The starting design is a 63-residue minibinder directed at thioredoxin from Hyphomicrobiales. All structures and binding effects described here are computed, and none has been measured in an experiment.

Target sequence: MGFPVQPATHERFFIMATIKATDASFEADVLKAGEPVVVDFWAEWCGPCKMIGPALEEISTELAGKVKVVKVNVDENPATAAQFGIRSIPTLLLFKDGKLAGQKVGAAPKSDLSRWISGSV

Starting design: DLMFHLRVLESLDMSKVKKLAAYKNKQGKYVLYVEYKSGIANHYMIDSEEDLKEVKKEADRLQ

The binder lays its third strand along the target's loops, with backbone hydrogen bonds from A41, H43 and M45 to target A107, I89 and R87, respectively. Binder Q27, K29, V31, H43 and M45 gather around target W45, while binder Y33, A41 and H43 meet target P48. Salt bridges join binder K29 to target D75 and binder D1 to target R87. Each variant is compared with the parent sequence, meaning the best design so far.

## Variant 1: A41N + Y44W

A41N + Y44W is predicted to bind far worse. In the parent sequence, the small A41 rests against target P48, and Y44 against target S88. The variant cannot be placed reliably on the target. Enlarging two residues of the binding strand may spoil its fit, though neither swap can be blamed separately.

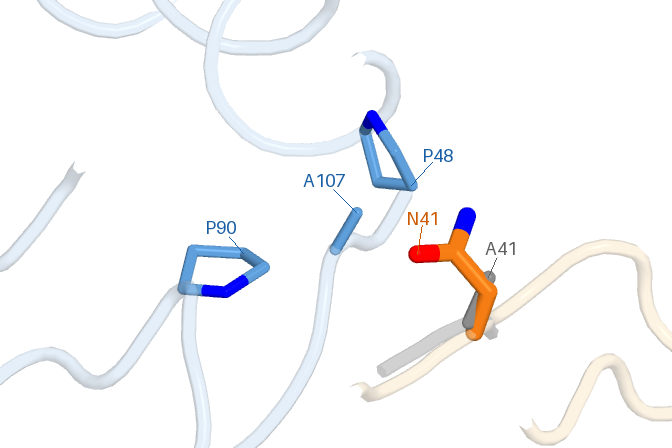
A41N laid onto the parent's pose near target P48, P90 and A107, with the old side chain gray, the new one orange and target residues blue. Dashes in these pictures mark polar contacts in a single prediction; the description keeps to bonds found in a majority of the models.

## Variant 2: F4Y + M45T

By the model, F4Y + M45T is much less likely to bind, and its pose is uncertain. F4 originally touches target R87, while M45 reaches target W45, I86, R87 and S88. Short, branched threonine probably cannot span that surface, although the added hydroxyl at position 4 may also matter.

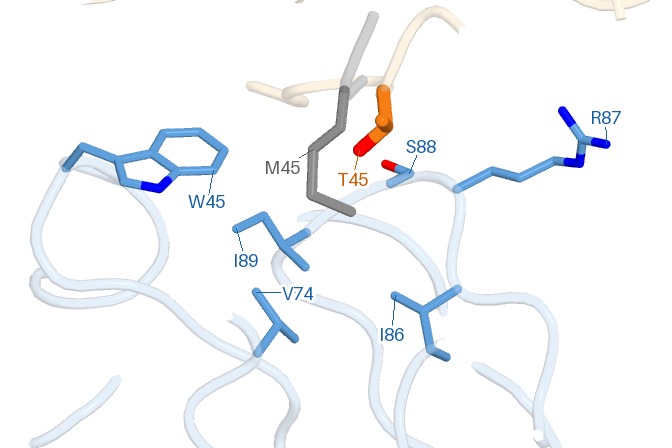
M45T beside target W45, I86, R87 and S88.

## Variant 3: I40L

I40L leaves predicted binding about the same and is not kept. Leucine retains the contact with target A108 and adds P109. Elsewhere, the binder loses the D1 salt bridge, the A41 backbone hydrogen bond and the contact of M45 with target W45, so gains and losses may cancel.

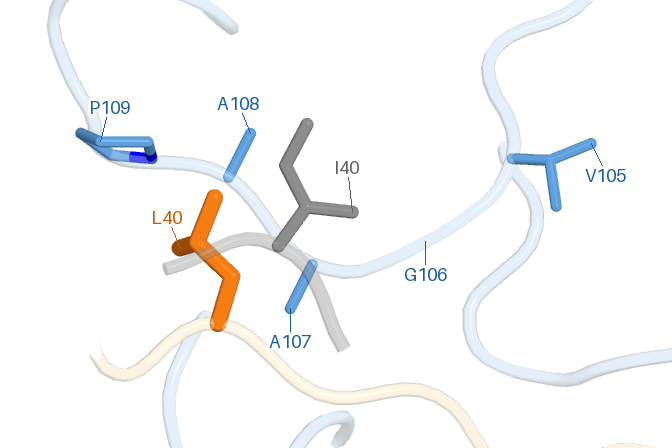
I40L beside the target segment from V105 to P109.

## Variant 4: F4Q + Y33K

F4Q + Y33K is inferior by the score. The two aromatic rings, which lie against target R87 and P48 respectively, give way to flexible polar chains. Lost packing is a plausible cause, but there is no dependable pose to confirm it.

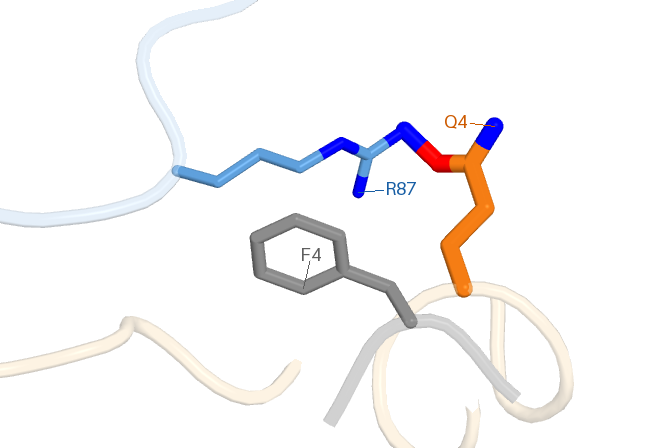
F4Q beside target R87.

## Variant 5: F4Y + A41E + Y44F

F4Y + A41E + Y44F is expected to reduce affinity, and the model cannot settle on a placement. Glutamate brings a charge where alanine meets the nonpolar ring of target P48. That looks unfavorable, but the hydroxyls added near target R87 and removed near S88 could contribute too.

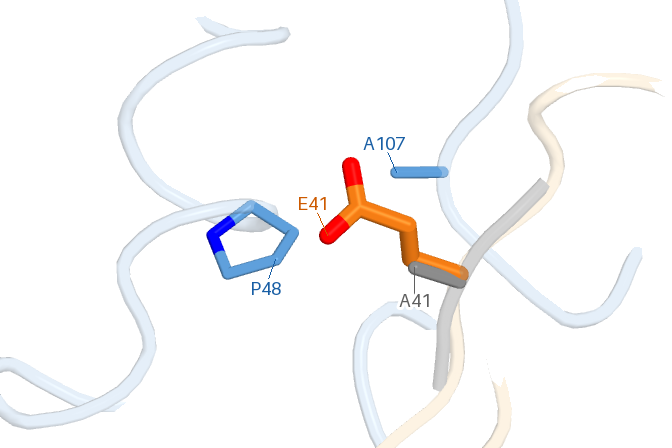
A41E near target P48 and A107.

## Variant 6: K29Y + Y33R + A41G

With K29Y + Y33R + A41G, the design is predicted to bind worse. The swaps remove the charge that pairs with target D75 and alter two residues covering target P48. Glycine may also loosen the strand. The new contacts are too uncertain to distinguish these explanations.

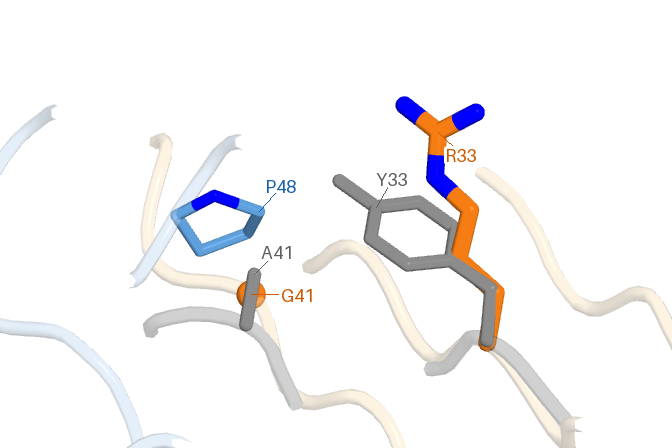
A41G and Y33R around target P48.

## Variant 7: F4E + N42D

The model finds F4E + N42D less likely to bind and gives it no reliable pose. Glutamate could in principle pair with target R87, but it sacrifices the ring that rests there. Aspartate places a charge where N42 meets target G106, which may be costly to shield from water. The starting design remains the parent sequence.

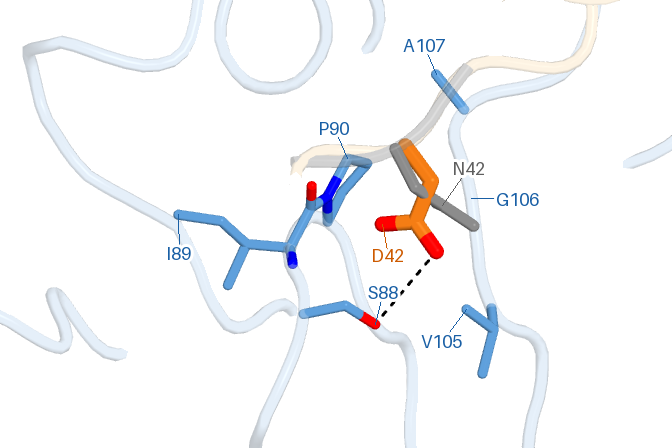
N42D near target S88, P90, V105 and G106.

## Variant 8: I40V + H43F

I40V + H43F is predicted to bind far better. F43 keeps histidine's contacts with target W45 and P48 and its backbone hydrogen bond to I89, and also reaches target C46. Position 40 shifts from target A108 to G106. A nonpolar ring probably suits this hydrophobic patch better than histidine does, though the two swaps are not tested separately. Both enter the parent sequence.

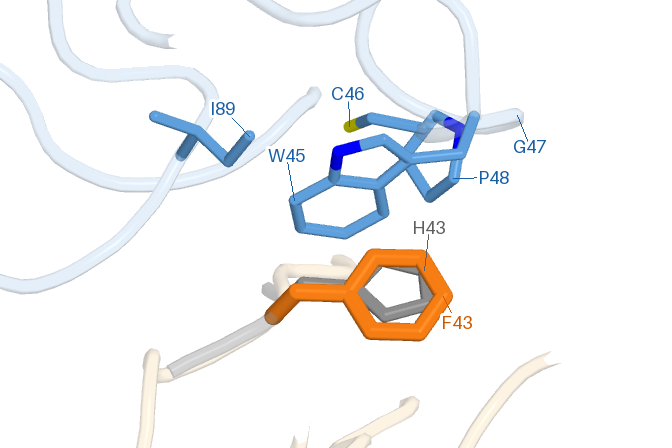
H43F among target W45, C46, G47, P48 and I89.

## Variant 9: A59V

A59V is about level by the score and is set aside. Position 59 lies in the binder's second helix, where neither alanine nor valine makes a lasting contact with the target, so the extra bulk apparently adds nothing to the interface.

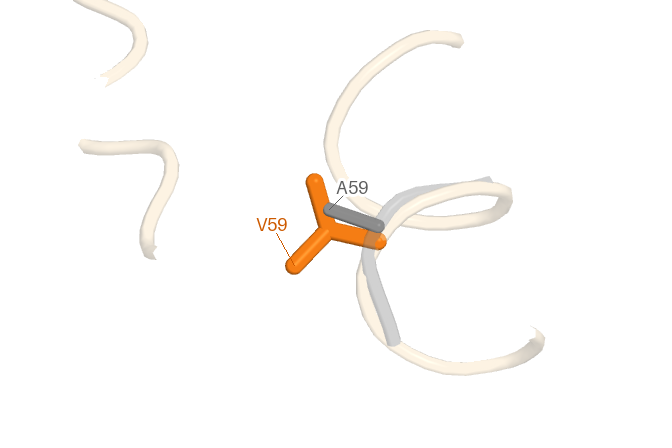
A59V, with no target residue near enough to draw.

## Variant 10: M45S

M45S is expected to reduce affinity sharply, and the binder loses its well-defined pose. This single swap isolates position 45. Small, polar serine presumably cannot replace the long nonpolar chain that spans target W45 and the loop from I86 to S88, a reading consistent with the earlier threonine variant.

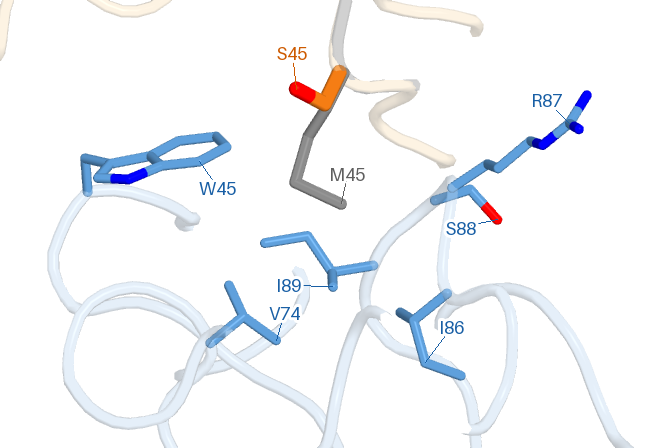
M45S laid onto the parent's pose near target W45, I86, R87 and S88.

## Variant 11: F4W + A41W

F4W + A41W is far inferior by the score. W4 still touches target R87, and W41 keeps target P48 while adding packing against M51 and A107. However, binder Y33 leaves target P48 and binder M45 leaves target I86. The large rings may gain their contacts at the expense of the surrounding fit.

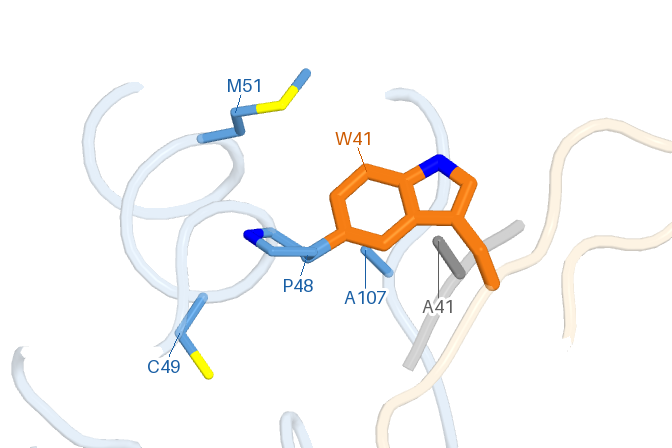
A41W near target P48, C49, M51 and A107.

## Variant 12: N42Y

N42Y is more likely to bind, by the model, and joins the parent sequence. Asparagine touches only target G106, whereas tyrosine also covers S88 and V105, suggesting that a larger, less polar surface helps here. Nearby, binder Y44 moves from target S88 to R87, and binder D47 gains a salt bridge to that arginine. The improvement comes despite lost contacts between Y33 and target P48 and between M45 and target I86.

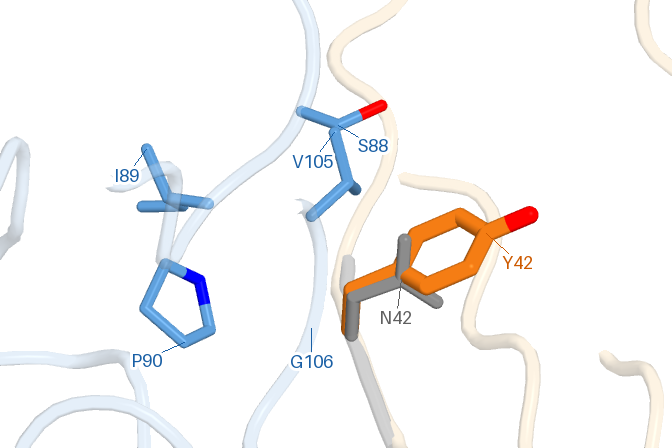
N42Y beside target S88, V105 and G106.

## Variant 13: M45F

Expected affinity is essentially unchanged by M45F, so the parent sequence stays as it is. The ring keeps target W45 and R87, adds I89 and makes another hydrogen bond involving the backbone with R87. Meanwhile, F4 loses target R87 and Y42 loses target S88, which may offset those gains. Position 45 appears to tolerate another large hydrophobic residue.

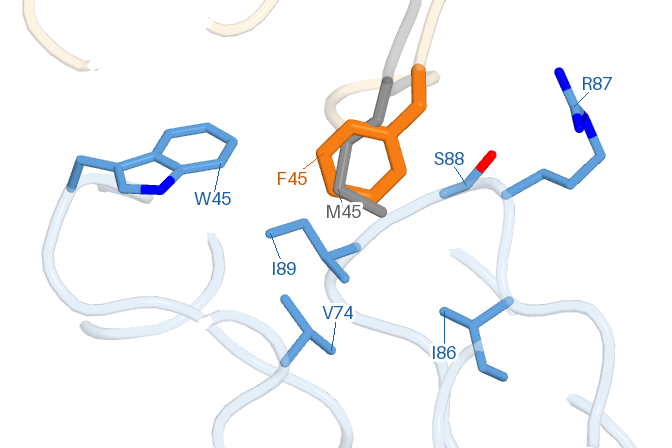
M45F among target W45, V74, R87 and I89.

## Variant 14: K19E

K19E is predicted to bind much worse. Neither residue at this first-strand position holds a contact with the target, so direct contacts do not explain the result. Elsewhere, the D47 salt bridge to target R87 disappears and packing around target I86 to S88 rearranges. The charge reversal may act indirectly, through the binder's fold or electrostatics.

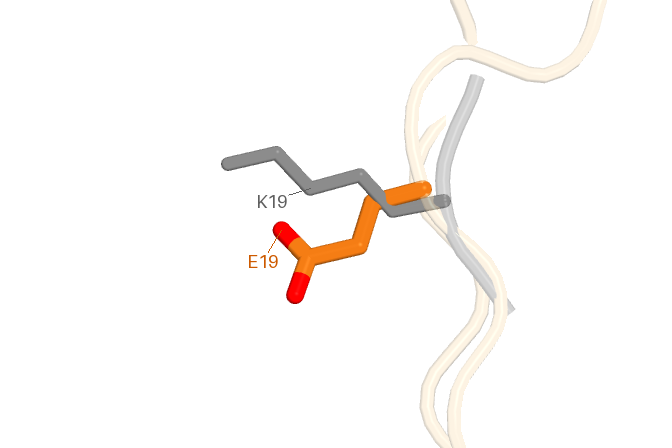
K19E, with no target residue close enough to show.

## Variant 15: F4Y + A41V + M45D

By the model, F4Y + A41V + M45D is far less likely to bind, and no trustworthy pose emerges. Aspartate puts a short, charged group where methionine meets target W45 and R87. This echoes the serine result, although the changes at position 4, by target R87, and position 41, by target P48, may share the cost.

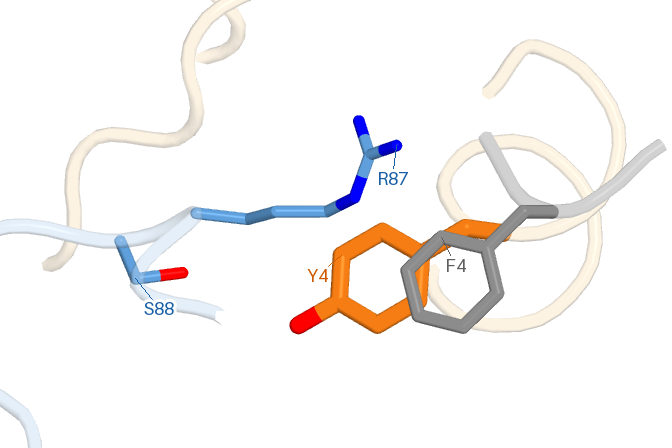
F4Y laid onto the parent's pose near target R87 and S88.

## Variant 16: H5N + Y42M + M45F

H5N + Y42M + M45F is expected to enhance affinity, and all three swaps are carried forward. F45 touches target W45 and the whole stretch from I86 to I89, where the parent's methionine reaches only W45 and R87. M42 keeps target V105 and G106 but releases S88. H5 only grazes target R87, and N5 has no lasting contact.

Binder Y33 returns to target P48 and Y44 moves back from target R87 to S88, while V40 leaves target G106 and the D47 salt bridge is lost. Since M45F alone is neutral, the gain seems to require one or both companion swaps, perhaps because a slimmer residue 42 lets the strand settle differently.

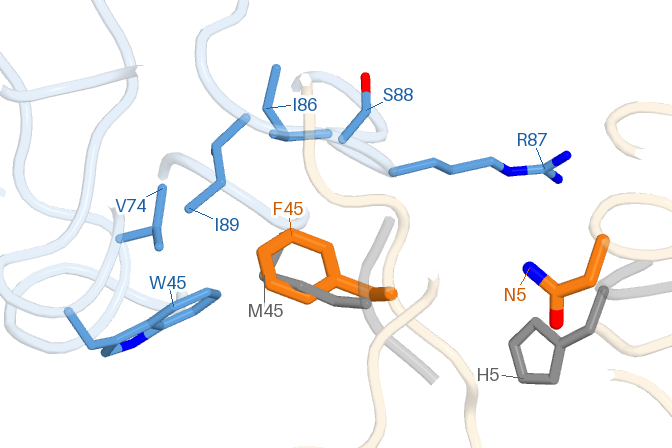
M45F and H5N near target W45, V74 and I86 to I89.

## Variant 17: F4D + K29R + M42Q

F4D + K29R + M42Q is markedly inferior by the score. D4 gives up target R87, R29 keeps the salt bridge to target D75 but leaves W45, and Q42 holds target G106 without V105. Binder F45 also loses target I86. Each swap sheds some packing, and these losses may together explain the large drop.

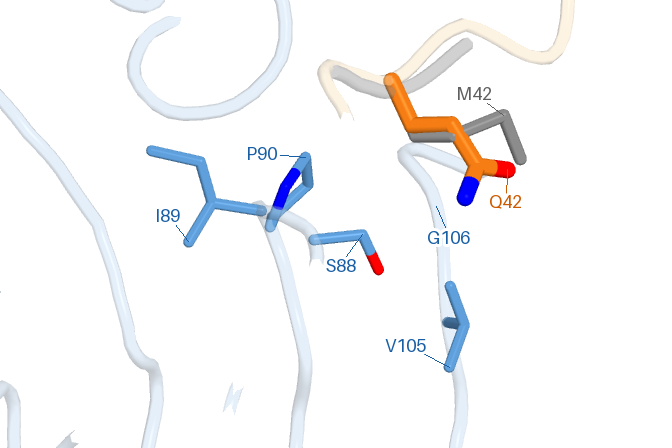
M42Q near target S88, P90, V105 and G106.

## The final design

The best design is variant 16, which carries H5N + I40V + N42M + H43F + M45F relative to the start and is predicted to bind far better than that design.

Final sequence: DLMFNLRVLESLDMSKVKKLAAYKNKQGKYVLYVEYKSGVAMFYFIDSEEDLKEVKKEADRLQ

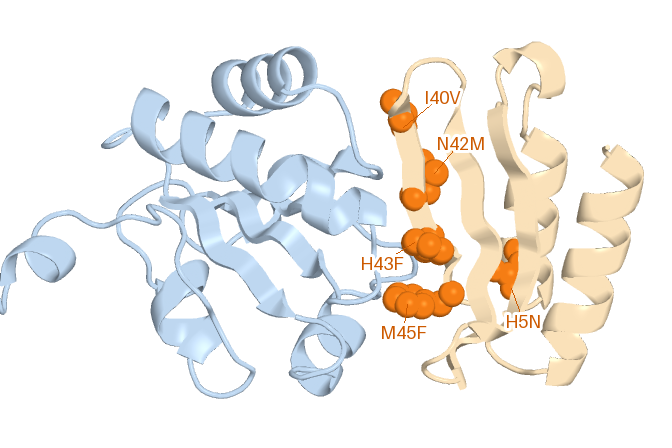
The final complex, with the target pale blue, the binder pale orange and side chains that differ from the start as orange spheres.

The predictions favor a strand that hydrogen-bonds through binder positions 41, 43 and 45 to the backbone of target A107, I89 and R87, and covers the adjoining surface with nonpolar side chains. They favor phenylalanine at 43, introduced together with V40, against target W45, C46 and P48. Position 45 suits methionine or phenylalanine, and position 42 suits tyrosine or methionine, both of which reach target V105.

The model also prefers designs that retain a small A41 and aromatic Y33 by target P48, F4 by target R87, Y44 by target S88, and K29 between target W45 and D75, although these positions change only in combinations. The predictions argue against short polar or charged residues at 45 and, less directly, bulk at 41. They also disfavor glutamate at 19, even though that position lies outside the interface.